Fitting an antibody to ThiS

The starting design is an antibody Fv set against ThiS, a bacterial thiamine biosynthesis protein. Its heavy chain rests on the target's strands, while its light chain meets a loop and the C-terminal tail. Every structure here is computed, and each binding change reflects a prediction model's assessment of the interface, not a measurement.

Target: MKVKVLKLGEAAKEVEVSEGATVEHVIQSSGFNREHMTVTLNGHPTFDTSPVQDGDVLTMNPHIKGGQI

Starting design: VH: QVQLQQSGPELVRPGVSVKISCKGSGYTFTDYAMHWVKQSHAESLEWIGVIFPPFGSANYNQKFKDKATMTVDISSSTAYLELARLTSEDSAIYYCARVDQGILALDYWGQGTLVTVSS VL: DIVMTQTPKFLLVSAGDKVTITCKASQSVEEYLTWYQQKPGQSPKLLIYYADDRYAGVPDRFTGSGYGTDFTFTISTVQAEDLAVYFCQQIYGNPATFGGGTKVEIK

Backbone model:
């Protein structure tokens, strides 16, 4: 199955993962660094253990707390 | 300066469709997802869904999945909301709003598009 | 759907008063609670994100607090320009949902 990965500042990419894969598997397949990122699945906060489905959109953005830019 | 400019008001008869536009400027359009929100009354806001410009992928509120279609045109930095088979219950102000995924909040909103469905 | 119950629906206050608005979620939304202001004839404007973080340029009289299901929004010293409807929103669950709004009027 294919999941779309949108990391701020990077070209959008599509990763292929096995049936039953999780958010963690998608991030690993993307080659993107997970540290200090807010991760969403289809626009909602998610956990690394959350399952993914074909056509899902995973976003990775630097975590912003207290108005830091 | 980030700006979301929406198309003008629509006065339409029941049963027709309408397509609302939302042009983003002052930022990299493909870096931010776009939400659509319906305001039926001063105290009634409803989330229609989110669209991700790089792929045009959308996640809809189930309530709206048979009513609304979201699309984007990256080349013009424009998001669209199409509303099908309008009834009086679709009369509302419709907003586009950009989400900053680092704060998970709608940081900039369009001015709203009034849709009036009259018999 | 996660239901956001916002109270009160209406406040009539004097300039200088403290305004307190609560928002209760039907299930935990963790910190993913946002407050918006909508002045008459305008679109909503972001005030508070992550329950308690003030967005850039928002005056410090606006504060938020809470986690999980119970959230509070406060205007410490209300001013005439704060006449608006205030909304909470959660984005934790699908679909995202808004509270029913609180209309604040200044006498």
């Amino acid at each position: 199955m294919k999941v779309k990965v949108l990391k701020l500042g990077e070209a959008a990419k599509e990763v292929e993962v096995s049936e039953g894969a999780t958010v963690e598997h998608v991030i690993q397949s993307s080659g993107f660094n997970r540290e200090h990122m807010t991760v969403t699945l289809n626009g909602h906060p998610t956990f690394d253990t959350s399952p993914v489905q074909d056509g899902d959109v995973l976003t990775m953005n630097p975590h912003i707390k207290g108005g830091q830019i | 300066q980030v700006q979301l400019q929406q198309s003008g008001p629509e006065l339409v008869r029941p049963g027709v469709s309408v397509k609302i536009s939302c042009k983003g400027s002052g930022y990299t359009f493909t870096d931010y997802a776009m939400h659509w929100v319906k305001q039926s009354h001063a105290e009634s806001l409803e989330w229609i869904g989110v669209i991700f410009p790089p792929f045009g992928s959308a996640n809809y509120n189930q309530k709206f999945k048979d009513k609304a279609t979201m699309t984007v045109d990256i080349s013009s930095s424009t998001a669209y909301l199409e509303l099908a088979r309008l009834t009086s219950e679709d009369s509302a102000i419709y907003y586009c709003a950009r989400v900053d995924q680092g704060i998970l909040a709608l940081d900039y909103w369009g001015q709203g598009t009034l849709v009036t469905v009259s018999s | 759907d996660i239901v956001m119950t916002q109270t009160p629906k209406f406040l009539l206050v004097s300039a200088g008063d403290k305004v307190t608005i609560t928002c209760k979620a039907s299930q935990s939304v963790e910190e993913y609670l946002t407050w918006y202001q909508q002045k008459p004839g305008q679109s909503p404007k972001l005030l508070i994100y992550y329950a308690d973080d003030r967005y850039a340029g928002v005056p410090d009289r606006f504060t938020g607090s809470g986690y999980g299901t119970d959230f509070t929004f406060t205007i410490s010293t209300v001013q005439a320009e704060d006449l608006a409807v205030y909304f909470c929103q959660q984005i934790y669950g699908n679909p995202a949902t808004f509270g029913g709004g609180t209309k604040v009027e200044i006498k």

Numbering runs sequentially along each chain. Each candidate is built from, and compared with, the template: the best design so far.

Q: What does heavy-chain p.Phe52Tyr + light-chain p.Tyr50Ile do?

A: Phe52 packs against target Leu6, Asn42, Val57 and Thr59, and Tyr50 against target His63. Predicted affinity falls. Tyr52 trades its Asn42 contact for a hydrogen bond to the target's Gly43 backbone, while Ile50 loses steady contact. Bonds to target His44, Ile64 and Gly66 also disappear, suggesting a wider disturbance.

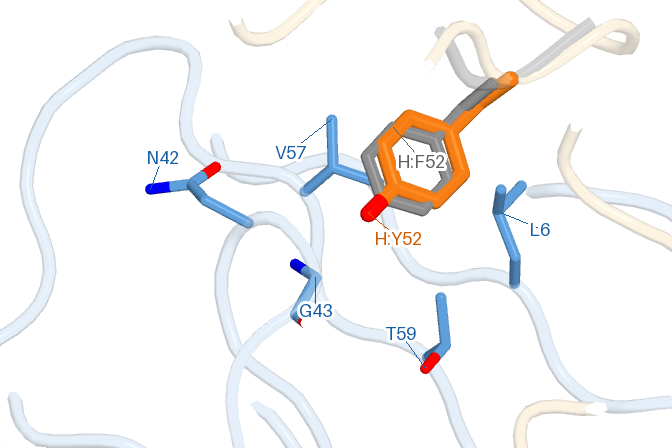
Heavy-chain p.Phe52Tyr, old side chain gray and new orange, with target Leu6, Asn42, Gly43, Val57 and Thr59 in blue. Dashes in these pictures mark polar contacts in a single prediction; the text follows the consensus of the predictions, so the two can differ.

Q: How does heavy-chain p.Asp100Leu + light-chain p.Pro95Glu fare?

A: Asp100 only grazes target Ile64, and Pro95 target His44. The pair is predicted to impair binding greatly. Leu100 packs against target Ile64 and Ile69, but Glu95 makes no lasting contact, and heavy-chain Asn59 loses its His44 bond. The original residues may support their loops' shapes.

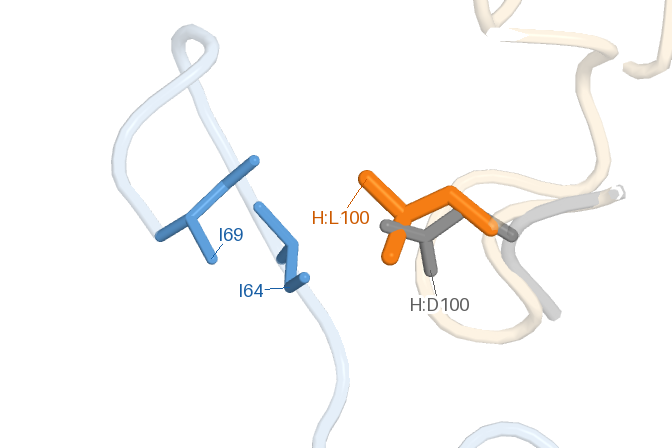
Heavy-chain p.Asp100Leu with target Ile64 and Ile69.

Q: What about heavy-chain p.Gln101Val + light-chain p.Ile91Val?

A: Gln101 lies against target Asn61, and Ile91's backbone hydrogen-bonds to target His44. This candidate is much less likely to bind, by the model. Val101 still meets Asn61, but both Val91 and light-chain Asn94 lack bonds to His44, a plausible cause.

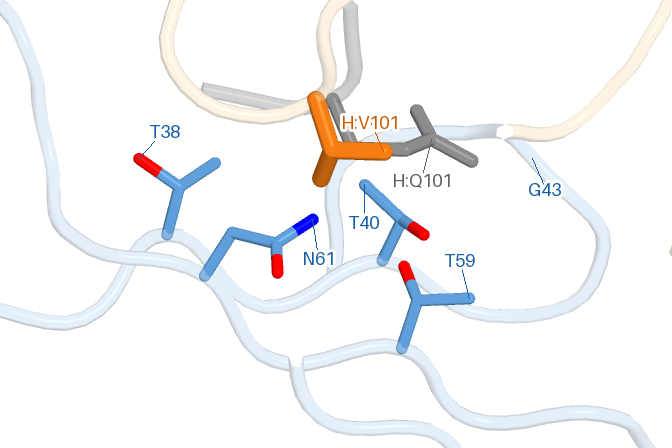
Heavy-chain p.Gln101Val with target Thr38, Thr40, Gly43, Thr59 and Asn61.

Q: What follows from heavy-chain p.Ser57Pro + light-chain p.Tyr92His?

A: Ser57 hydrogen-bonds to target Lys4; Tyr92 brushes target His44, Pro45 and Phe47. The predicted effect is strongly negative, and the model cannot place the antibody reliably. Proline might distort its loop, but no contacts are available to check.

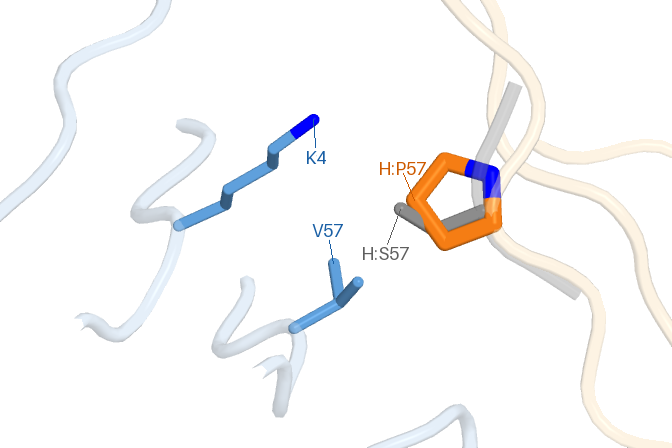
Heavy-chain p.Ser57Pro with target Lys4 and Val57.

Q: And heavy-chain p.Pro54Ala + p.Gln101Asp?

A: Pro54 sits against target Leu6 and Ala12, and Gln101 against target Asn61. Predicted affinity is about unchanged, so the template stays. The smaller Ala54 nearly loses contact, while Asp101 keeps Asn61 and hydrogen-bonds to target Thr59. Loss and gain may cancel.

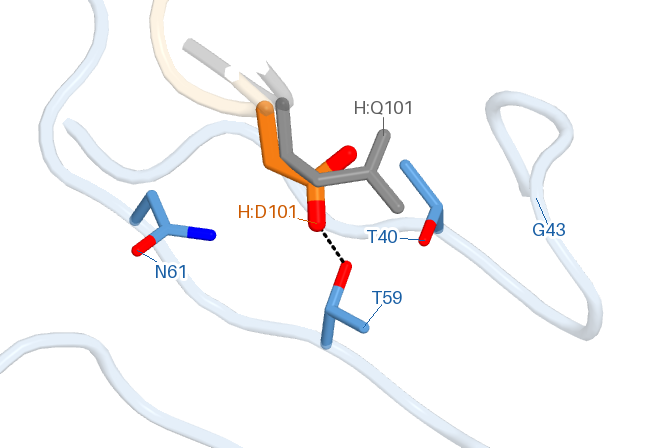
Heavy-chain p.Gln101Asp with target Thr40, Gly43, Thr59 and Asn61.

Q: What happens with heavy-chain p.Phe55Val + light-chain p.Ile91Thr?

A: Phe55 covers target Lys4, Leu6, Ala12 and Lys13; Ile91 bonds to target His44 through its backbone. The substitutions are expected to hurt. Thr91 keeps that bond, but Val55 reaches only Lys4 and Leu6, and heavy-chain bonds to target His44 and Ile64 vanish. Valine is probably too small for this patch.

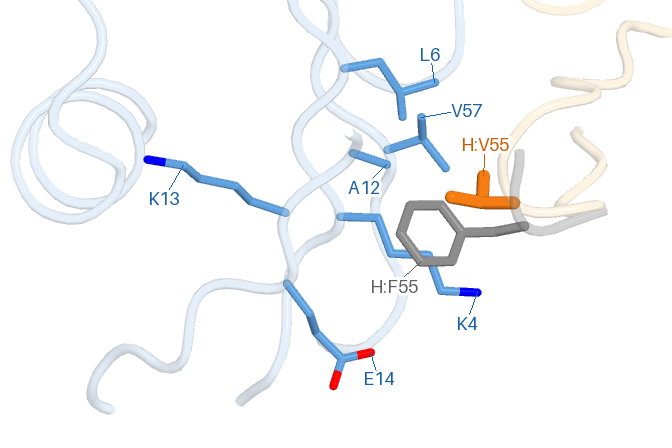
Heavy-chain p.Phe55Val with target Lys4, Leu6, Ala12, Lys13, Glu14 and Val57.

Q: Where does heavy-chain p.Asn59Leu + p.Gln101Asn lead?

A: Asn59 hydrogen-bonds to the target's Asn42 backbone and His44, while Gln101 touches target Asn61. Predicted affinity falls steeply, with no dependable binding position. Leucine's side chain cannot form hydrogen bonds, which may matter, though Asn101 could contribute too.

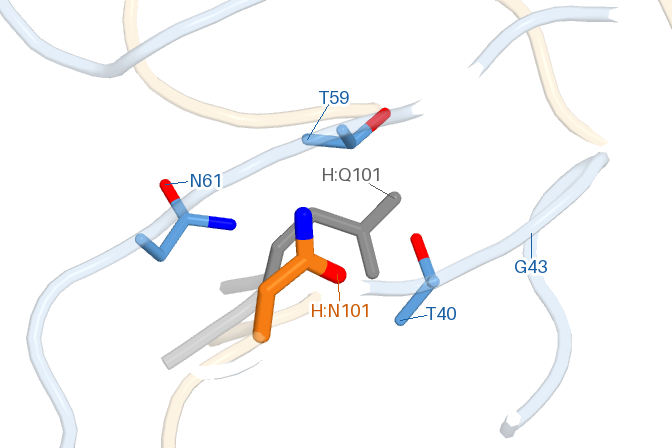
Heavy-chain p.Gln101Asn with target Thr40, Gly43, Thr59 and Asn61.

Q: What does light-chain p.Tyr92Leu + p.Gly93Gln bring?

A: Tyr92 skims target His44, Pro45 and Phe47, and Gly93's backbone bonds to His44. The pair is predicted to impair binding. Leu92 packs against Pro45, but His44 loses its bonds to position 93, light-chain Asn94 and heavy-chain Asn59. The loop may need glycine's flexibility.

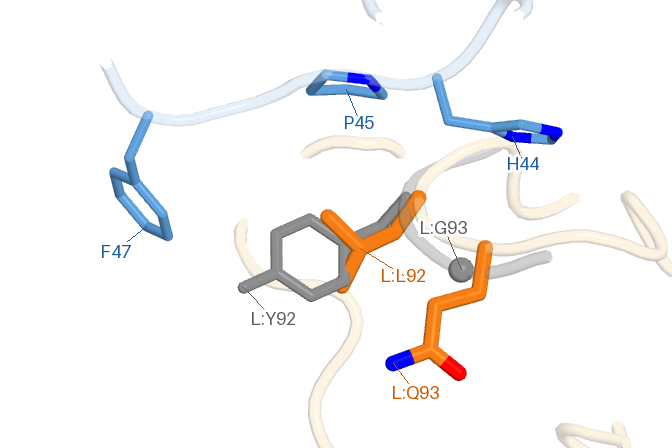
Light-chain p.Tyr92Leu + p.Gly93Gln with target His44, Pro45 and Phe47.

Q: How about heavy-chain p.Ile103Arg + light-chain p.Tyr92Trp?

A: Ile103 rests on target Ile64, and Tyr92 lightly touches the target's His44 loop. Predicted affinity rises, and this becomes the template. Arg103 keeps Ile64 and adds a hydrogen bond to the target's Gln68 backbone. Trp92 packs against target Pro45 and Phe47. Arginine's reach and tryptophan's broad ring could both contribute.

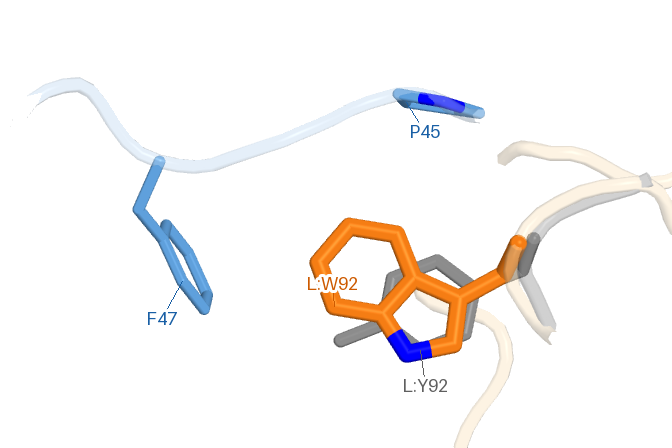
Light-chain p.Tyr92Trp with target Pro45 and Phe47.

Q: What comes of heavy-chain p.Gln101Glu + p.Gly102Leu?

A: Gln101 now packs against target Thr59 and Asn61; Gly102 shares a backbone hydrogen bond with target Ile64. The predicted effect is positive, and both substitutions carry forward. Glu101 makes only slight contact, while Leu102 gives up the bond and nestles against target Leu8, Pro62 and Ile64. That hydrophobic packing may outweigh the loss, along with heavy-chain Leu104's lost contacts.

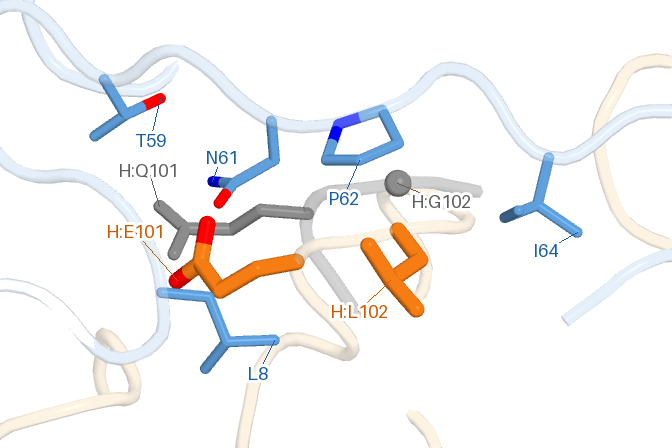
Heavy-chain p.Gln101Glu + p.Gly102Leu with target Leu8, Thr59, Asn61, Pro62 and Ile64.

Q: What is the effect of heavy-chain p.Leu102Met + p.Arg103Gln?

A: Leu102 contacts target Leu8, Pro62 and Ile64; Arg103 only brushes the tail in this template. The candidate is less likely to bind, by the model. Met102 keeps the packing and restores the Ile64 backbone bond, but Gln103 has no stable contact. Elsewhere, heavy-chain Tyr32 leaves target Leu8 and Pro54 leaves target Ala12, so the fit may have shifted.

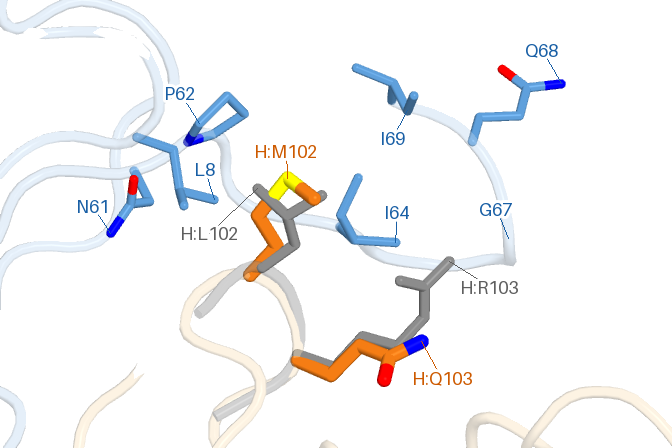
Heavy-chain p.Leu102Met + p.Arg103Gln with target Leu8, Asn61, Pro62, Ile64, Gly67, Gln68 and Ile69.

Q: What does light-chain p.Tyr49Asp + p.Asp53Gly change?

A: Framework Tyr49 grazes target Ile64 and Gly67. Asp53 forms a salt bridge with target Lys65 and bonds to the target's Gly66 backbone. The pair is expected to help and joins the template. Gly53 makes little contact, but Asp49 takes over the Gly66 bond, and heavy-chain Arg103 bonds to the backbone of target Gly66 and Gln68. Smaller side chains may let the tail settle against the arginine.

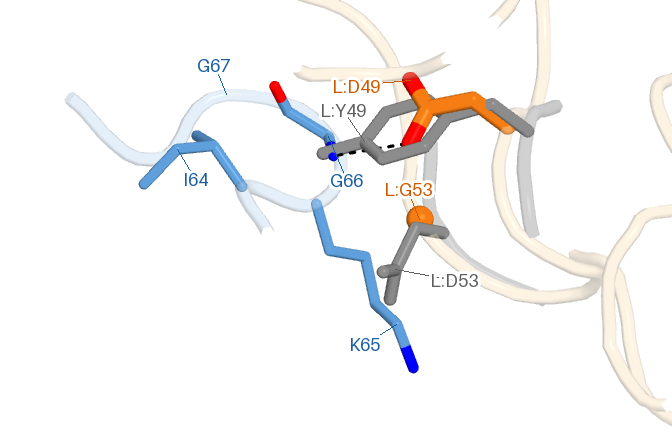
Light-chain p.Tyr49Asp + p.Asp53Gly with target Ile64, Lys65, Gly66 and Gly67.

Q: How does heavy-chain p.Phe52Leu + p.Arg103Tyr turn out?

A: Phe52 packs against target Leu6, Asn42 and Val57, while Arg103 holds the tail at Ile64, Gly66 and Gln68. Predicted affinity falls sharply, and the modelled placement is unreliable. Two separate anchors change together, so either could be responsible.

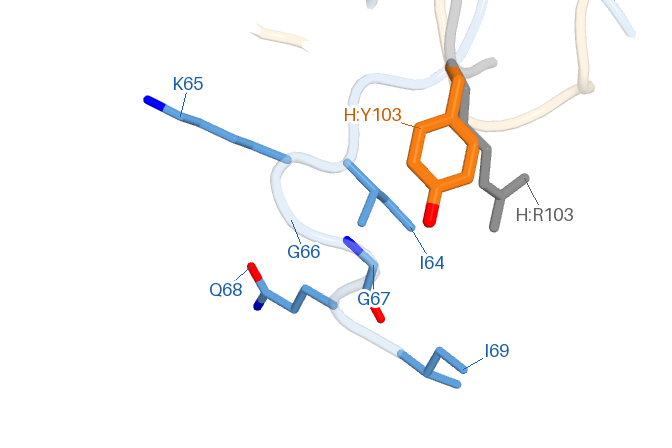
Heavy-chain p.Arg103Tyr with target Ile64 through Ile69.

Q: What about heavy-chain p.Leu102Ile + p.Arg103Pro?

A: Leu102 sits among target Leu8, Pro62 and Ile64, beside Arg103 and its bonds to the tail. The substitutions are expected to hurt badly, and no trustworthy arrangement emerges. Proline cannot donate arginine's hydrogen bonds, and next to a beta-branched isoleucine it may constrain the loop.

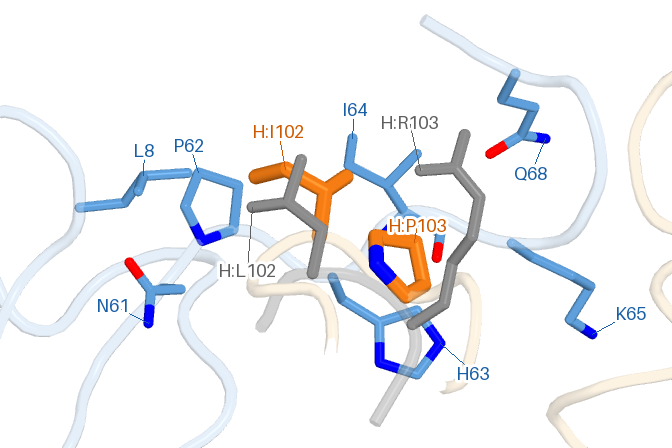
Heavy-chain p.Leu102Ile + p.Arg103Pro, laid onto the template's pose, with target Leu8, Asn61 through Lys65, and Gln68.

Q: What results from light-chain p.Gly53Asn + p.Arg54Asp?

A: Gly53 lies lightly against target Lys65 and Gly66; Arg54 shares a backbone bond with target Gly67. The predicted effect is negative. Asn53 just grazes target Ile64, Asp54 loses steady contact, and heavy-chain Arg103 releases target Gly66 and Gln68. Added bulk or reversed charge may displace the tail.

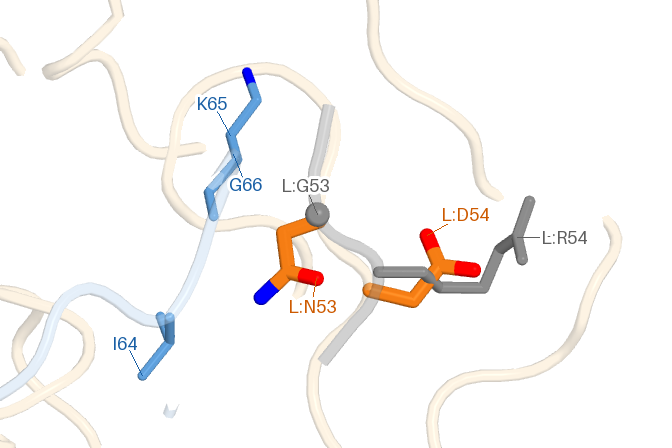
Light-chain p.Gly53Asn + p.Arg54Asp with target Ile64, Lys65 and Gly66.

The best design carries heavy-chain p.Gln101Glu + p.Gly102Leu + p.Ile103Arg and light-chain p.Tyr49Asp + p.Asp53Gly + p.Tyr92Trp. Its interface is confidently modelled, and it is predicted to bind far better than the start. These substitutions arrived in pairs, so none earns sole credit.

Final design: VH: QVQLQQSGPELVRPGVSVKISCKGSGYTFTDYAMHWVKQSHAESLEWIGVIFPPFGSANYNQKFKDKATMTVDISSSTAYLELARLTSEDSAIYYCARVDELRLALDYWGQGTLVTVSS VL: DIVMTQTPKFLLVSAGDKVTITCKASQSVEEYLTWYQQKPGQSPKLLIDYADGRYAGVPDRFTGSGYGTDFTFTISTVQAEDLAVYFCQQIWGNPATFGGGTKVEIK

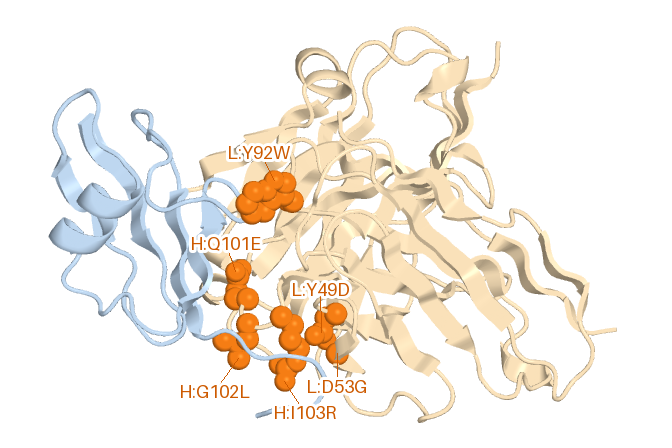
The final complex, target pale blue and antibody pale orange, with side chains that differ from the start as orange spheres.

Against ThiS, the predictions favor hydrophobic cover: heavy-chain Phe52 and Phe55 over target Leu6 and its neighbors, heavy-chain Leu102 among target Leu8, Pro62 and Ile64, and light-chain Trp92 on target Pro45 and Phe47. They favor hydrogen bonds around target His44, from heavy-chain Asn59, light-chain Asn94 and the backbone of light-chain Ile91 and Gly93. Along the tail, they favor backbone bonds from heavy-chain Arg103 and light-chain Asp49 and Arg54, with glycine at light-chain 53 and an acidic light-chain Asp52 facing target Lys65.

Candidates fare worse in the model when they shrink the heavy-chain phenylalanines, break the His44 bonds, replace Arg103, or put proline at heavy-chain 57 or 103. Those are the changes to avoid, bearing in mind that each was tried only alongside another substitution.